Side-chain substitutions in a minibinder against ClpS

The target was the bacterial ATP-dependent Clp protease adapter protein ClpS: MAAPLTPAHAADLPGETRTLPAPQAEGSTRLDRPWKVVVWDDPINLMSYVAYVFQRLFGFSAEVANRKMREVHEEGSSVVATEARERAEFFVSRLHAYGLQATLEKVES

The starting design was a minibinder of 83 residues: QSAHDRAVAILYEGFPEEEKPEFMRLAKLNVKLRTMSADEGISLLENMPEDSKKVTKKQLKELRKLFKKDPEAARKRIKEILQ

The site on ClpS combined a loop, D42 to L46, with a helical surface bearing Y49, Y52, R56 and Y98. Binder helix 1 lay against target Y98 and R56, helix 2 ran across Y52 and Y49 to the loop, and helix 5 also met the loop. All structures and effects on binding were computed, and are presumably reasonable estimates rather than measurements. Each variant was made from and compared with the current lead, initially the starting design.

1. The substitution of N to K at position 30 was predicted to weaken affinity for the target. In helix 2, N30 had hydrogen-bonded to target N45 and the L46 backbone while resting against Y49. The variant could not be placed reliably, but a long, charged lysine probably could not reproduce the bonds of a short amide.

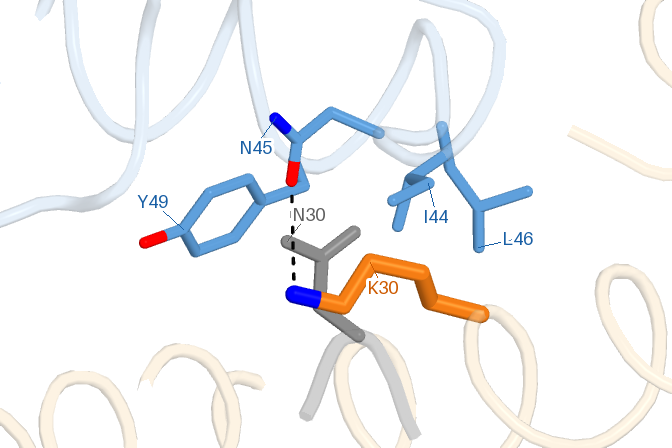
N to K at position 30, with the old side chain gray, the new one orange, and target I44, N45, L46 and Y49 blue. Dashes in these pictures mark polar contacts in a single prediction; some don't hold up in repeat predictions, and the text doesn't count them.

2. As a result of changing K to E at position 79, predicted affinity decreased. From helix 5, K79 had hydrogen-bonded to the backbone of target D42 and N45 and lain along P43, I44 and N45. No dependable complex emerged with glutamate, which cannot donate such bonds and may have been repelled by D42.

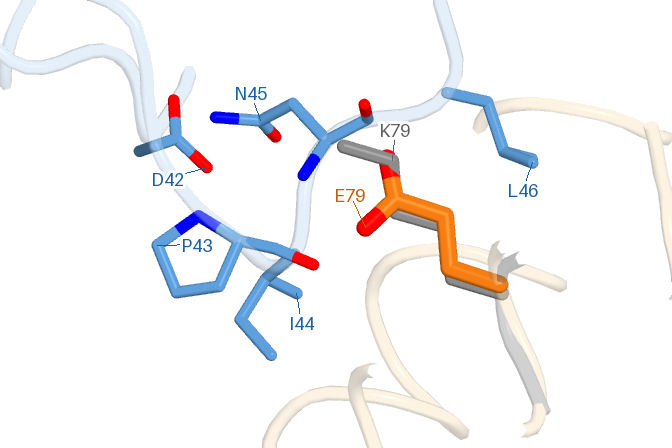
K to E at position 79, overlaid on the earlier pose, with target D42 to L46.

3. Engineered into the current lead, L to Y at position 26 loosened modelled binding. L26, in helix 2, had fitted against target S48 and Y52. The variant's placement was uncertain, so crowding by the larger, more rigid ring was only a plausible explanation.

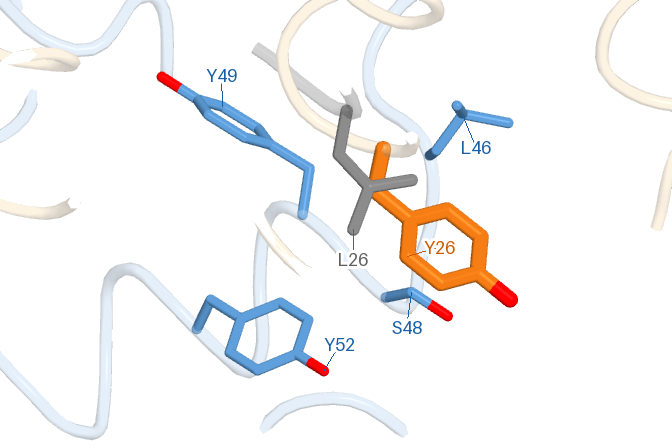
L to Y at position 26, with target L46, S48, Y49 and Y52.

4. The binder with R to L at position 34 was expected to grip the target less tightly. R34 had extended from helix 2 over target I44 and hydrogen-bonded to the G99 backbone. Leucine's contacts could not be assigned, but its shorter reach and lack of a polar tip probably mattered.

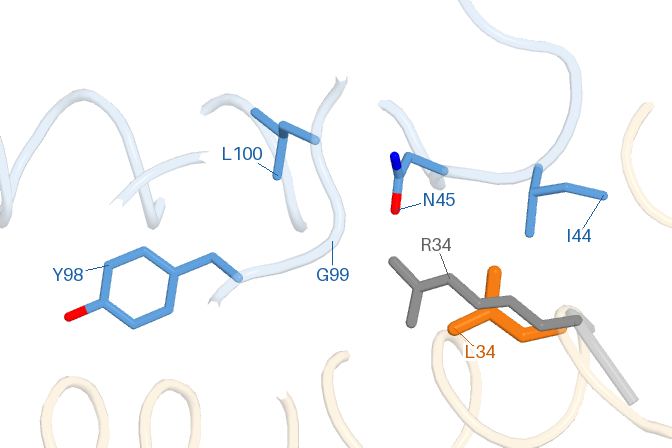
R to L at position 34, overlaid on the earlier pose, with target I44, N45 and G99.

5. The substitution of K to L at position 79 weakened predicted affinity, and the starting design remained the current lead. Like glutamate, leucine removed the amino group that had bonded to the backbone of target D42 and N45, and it gave no trustworthy arrangement. Since leucine is neutral, charge repulsion could not explain both results.

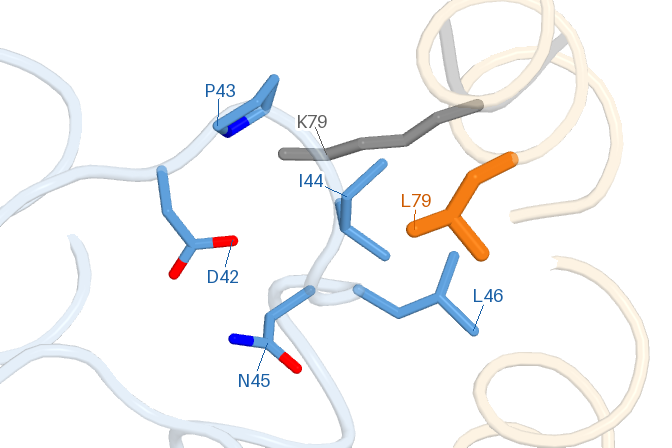
K to L at position 79, overlaid on the earlier pose, with target D42 to L46.

6. As a result of K to A at position 76 together with K to V at position 79, predicted affinity increased greatly, and this variant became the current lead. A76 kept the contact with target P43, while V79 touched only I44, giving up lysine's backbone bonds. Elsewhere, binder R34 gained a salt bridge with target D42. The bonds of K79 were therefore dispensable in this setting. Smaller side chains may have let the loop seat better than glutamate or leucine had allowed, but neither substitution was tested alone.

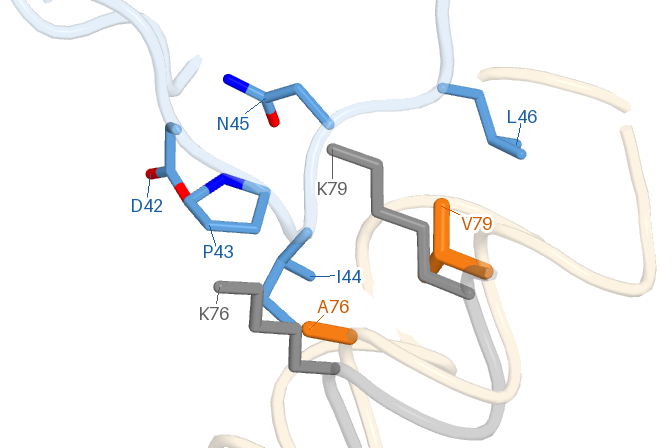
K to A at position 76 and K to V at position 79, with target D42 to L46.

7. Introduced into the current lead, L to F at position 33 loosened computed binding. Both side chains met target L46 from helix 2. Binder E19 gained a salt bridge with target R56, but binder A27 lost contact with target Y49, suggesting that the bulkier ring had shifted the helix.

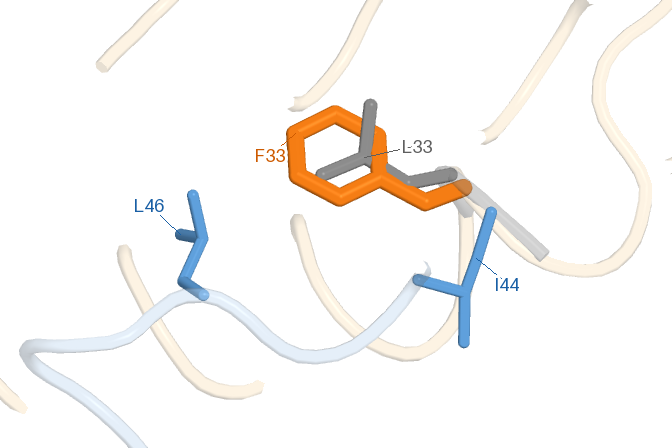
L to F at position 33, with target I44 and L46.

8. The form carrying L to D at position 29 and R to E at position 34 was predicted to grip far less tightly. In helix 2, L29 had covered target L46, while R34 had paired with D42, lain against I44 and hydrogen-bonded to N45. No reliable binding geometry remained. Carboxylates would be expected to suit neither nonpolar L46 nor acidic D42, although their effects could not be separated.

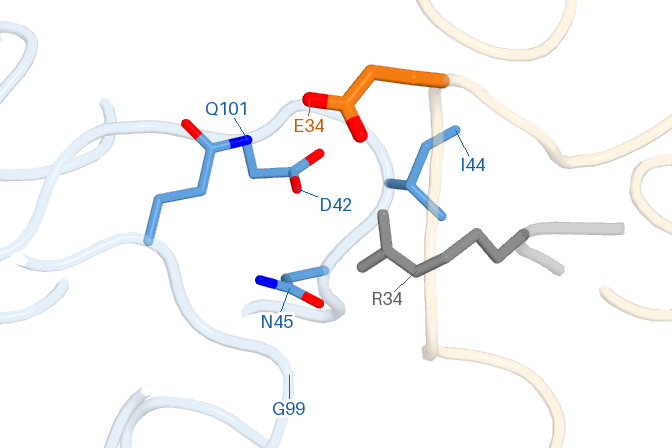
R to E at position 34, overlaid on the earlier pose, with target D42, I44, N45 and G99.

9. The substitutions A to L at position 7 and R to G at position 34 greatly weakened predicted affinity. A7, in helix 1, had sat against target A97 and Y98. The variant could not be positioned with confidence. Leucine may have overfilled that space, while glycine removed the side chain engaging target D42, I44 and N45 and may have destabilized helix 2. Either could have dominated.

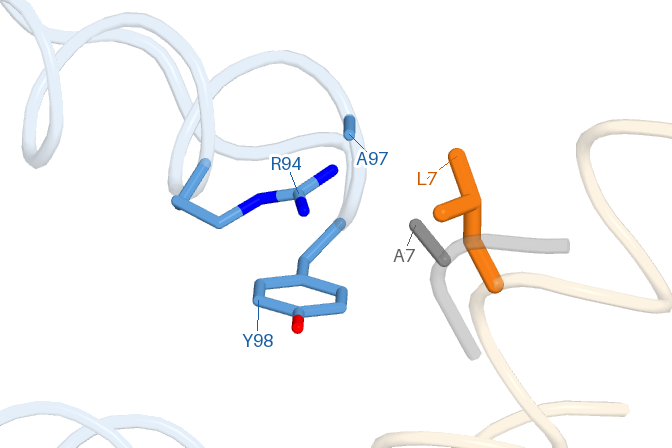
A to L at position 7, overlaid on the earlier pose, with target R94, A97 and Y98.

10. As a result of R to Y at position 34, modelled affinity decreased. Tyrosine kept the contact with target I44 and the hydrogen bond to N45, and also bonded to the G99 backbone. It could not, however, form the salt bridge with D42, which suggested that charge was worth more here than added neutral contacts.

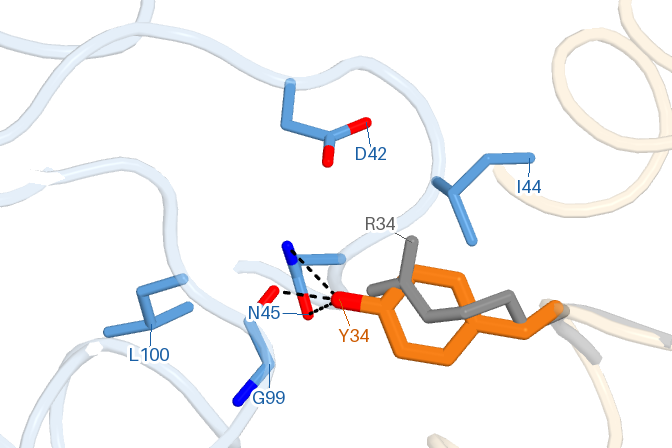
R to Y at position 34, with the old binder overlaid on the new pose, beside target D42, I44, N45 and G99.

11. Engineered into the current lead, I to E at position 10 tightened predicted binding and was carried forward. I10, in helix 1, had made no consistent contact with the target, whereas glutamate formed a salt bridge with target R94. The gain probably came from giving that arginine an oppositely charged partner and so extending the interface.

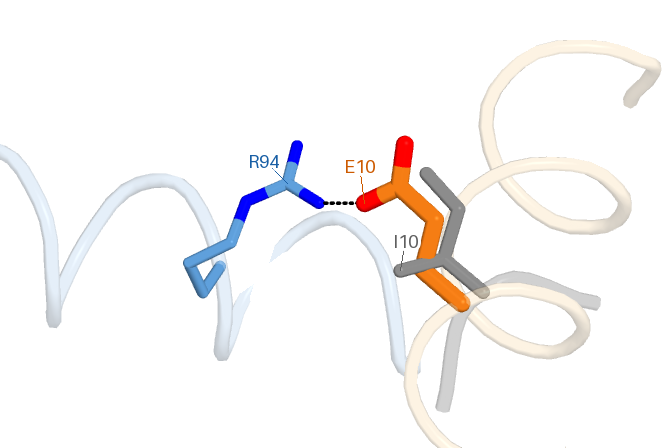
I to E at position 10, with target R94.

12. The binder with L to A at position 33 was expected to hold the target less tightly. L33 had rested on target L46, but alanine merely grazed I44. Binder V79 now reached target L46, and binder R34 bonded to the target G99 backbone, apparently without making up the loss. Together with the phenylalanine result, this pointed to a preference for intermediate size.

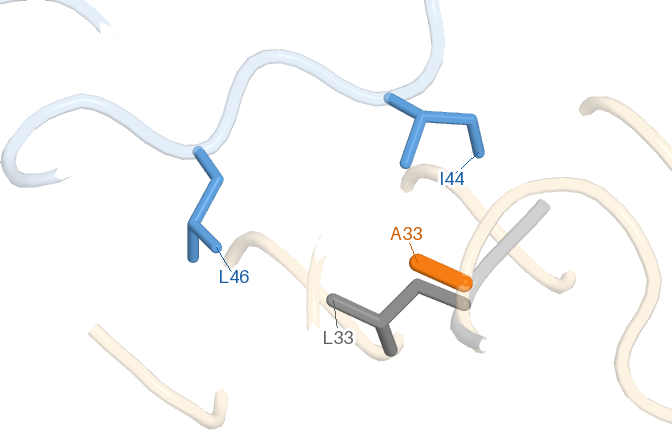
L to A at position 33, with target I44 and L46.

13. The substitution of F to I at position 15 improved predicted affinity, and the variant became the current lead. From the loop after helix 1, both residues contacted target Y52 and R56. Binder E10 and E19 gained hydrogen bonds to target Y98 and Y52, respectively, while binder H4 lost its packing against Y98. The smaller side chain may have allowed its neighbours to settle more favorably.

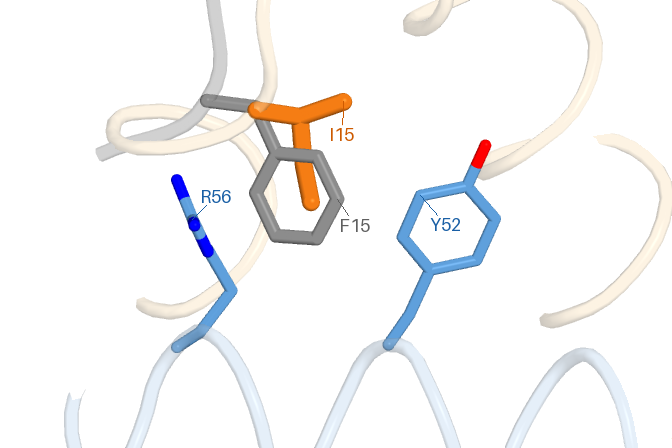
F to I at position 15, with target Y52 and R56.

14. As a result of Q to I at position 83, computed affinity fell sharply. In the current lead, this C-terminal glutamine had lain against target L46 and M47 and hydrogen-bonded to the M47 backbone. The variant yielded no convincing complex. An isoleucine side chain cannot make that bond, which may have anchored the end of the binder.

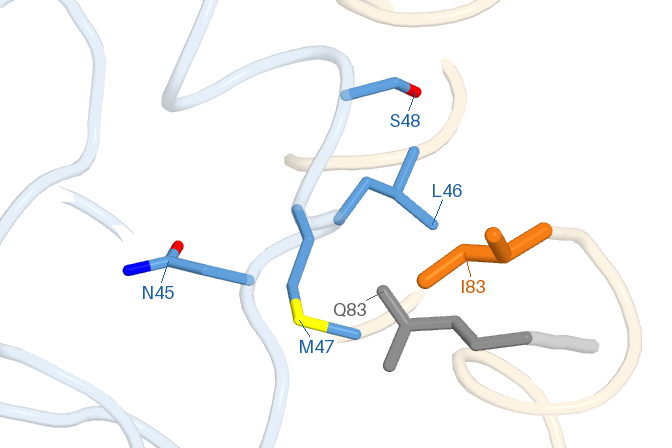
Q to I at position 83, with target N45, L46, M47 and S48.

15. Built into the current lead, N to V at position 30 greatly loosened modelled binding. Valine touched target L46 and Y49 but lacked asparagine's hydrogen bonds to N45 and the L46 backbone. Binder E10 also lost its bond to target Y98, and binder A27 its contact with target Y49, although binder H4 returned to Y98. As with lysine, the result suggested a need for the amide's particular geometry.

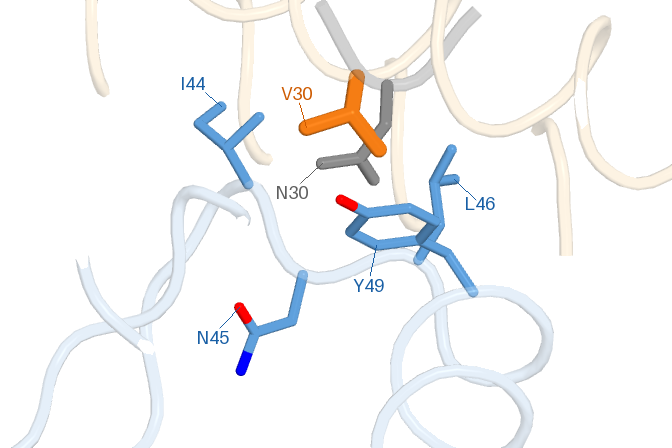
N to V at position 30, with target I44, N45, L46 and Y49.

16. The form with E to A at position 10 was predicted to grip the target far less tightly. Glutamate had paired with target R94 and hydrogen-bonded to Y98, whereas alanine found no lasting partner. Glutamate's advantage over isoleucine thus seemed to arise from its own polar contacts rather than from the removal of a bulky nonpolar group.

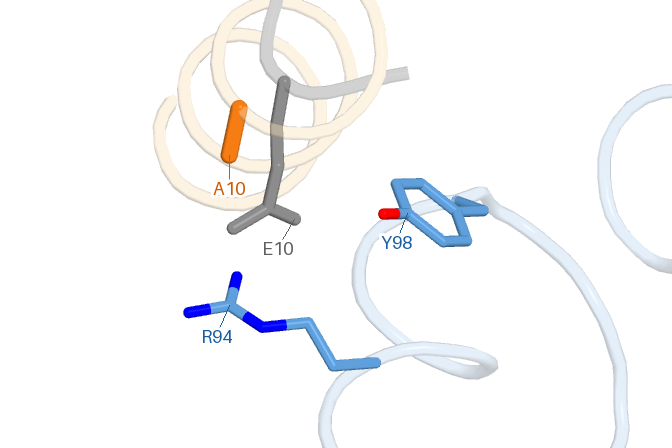
E to A at position 10, with target R94 and Y98.

The best design overall was variant 13, which differed from the start by carrying E10, I15, A76 and V79. It was predicted to bind far better than the starting design, and its interface was modelled with confidence.

Its sequence was: QSAHDRAVAELYEGIPEEEKPEFMRLAKLNVKLRTMSADEGISLLENMPEDSKKVTKKQLKELRKLFKKDPEAARARIVEILQ

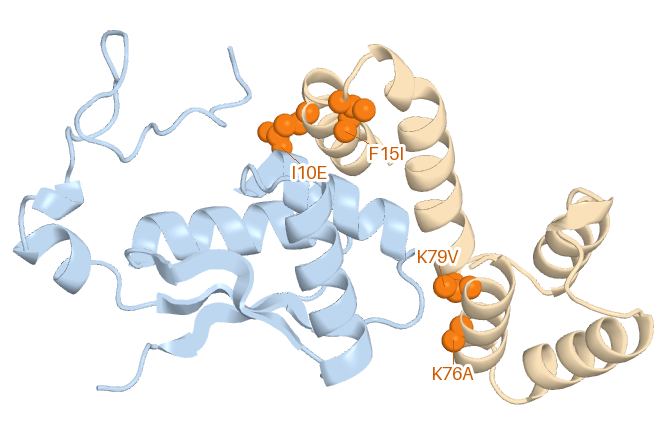
The final complex, with the target pale blue, the binder pale orange and side chains that differ from the start as orange spheres.

Taken together, the predictions favored specific polar partners for ClpS. At the target loop, these were an asparagine at binder position 30 for N45 and the L46 backbone, an arginine at 34 for D42, and a glutamine at 83 for the backbone of neighbouring M47. On the helical surface, they favored a glutamate at 10 for R94 and Y98.

The preferred nonpolar side chains were modest in size: isoleucine at binder position 15 against target Y52 and R56, leucine at 26 against S48 and Y52, and leucine at 33 against L46. Alanine at 76 and valine at 79 were favored as a pair, against P43 and I44. Binder A7, L11, F23, A27 and L29 completed the nonpolar face, although none was varied alone.

The predictions disfavored the aromatic replacements tried at 26, 33 and 34, truncation to alanine at 33, and glutamate or leucine at 79 while K76 was present. Above all, they argued against giving up the polar side chains at 10, 30, 34 and 83, even where a replacement still touched the target.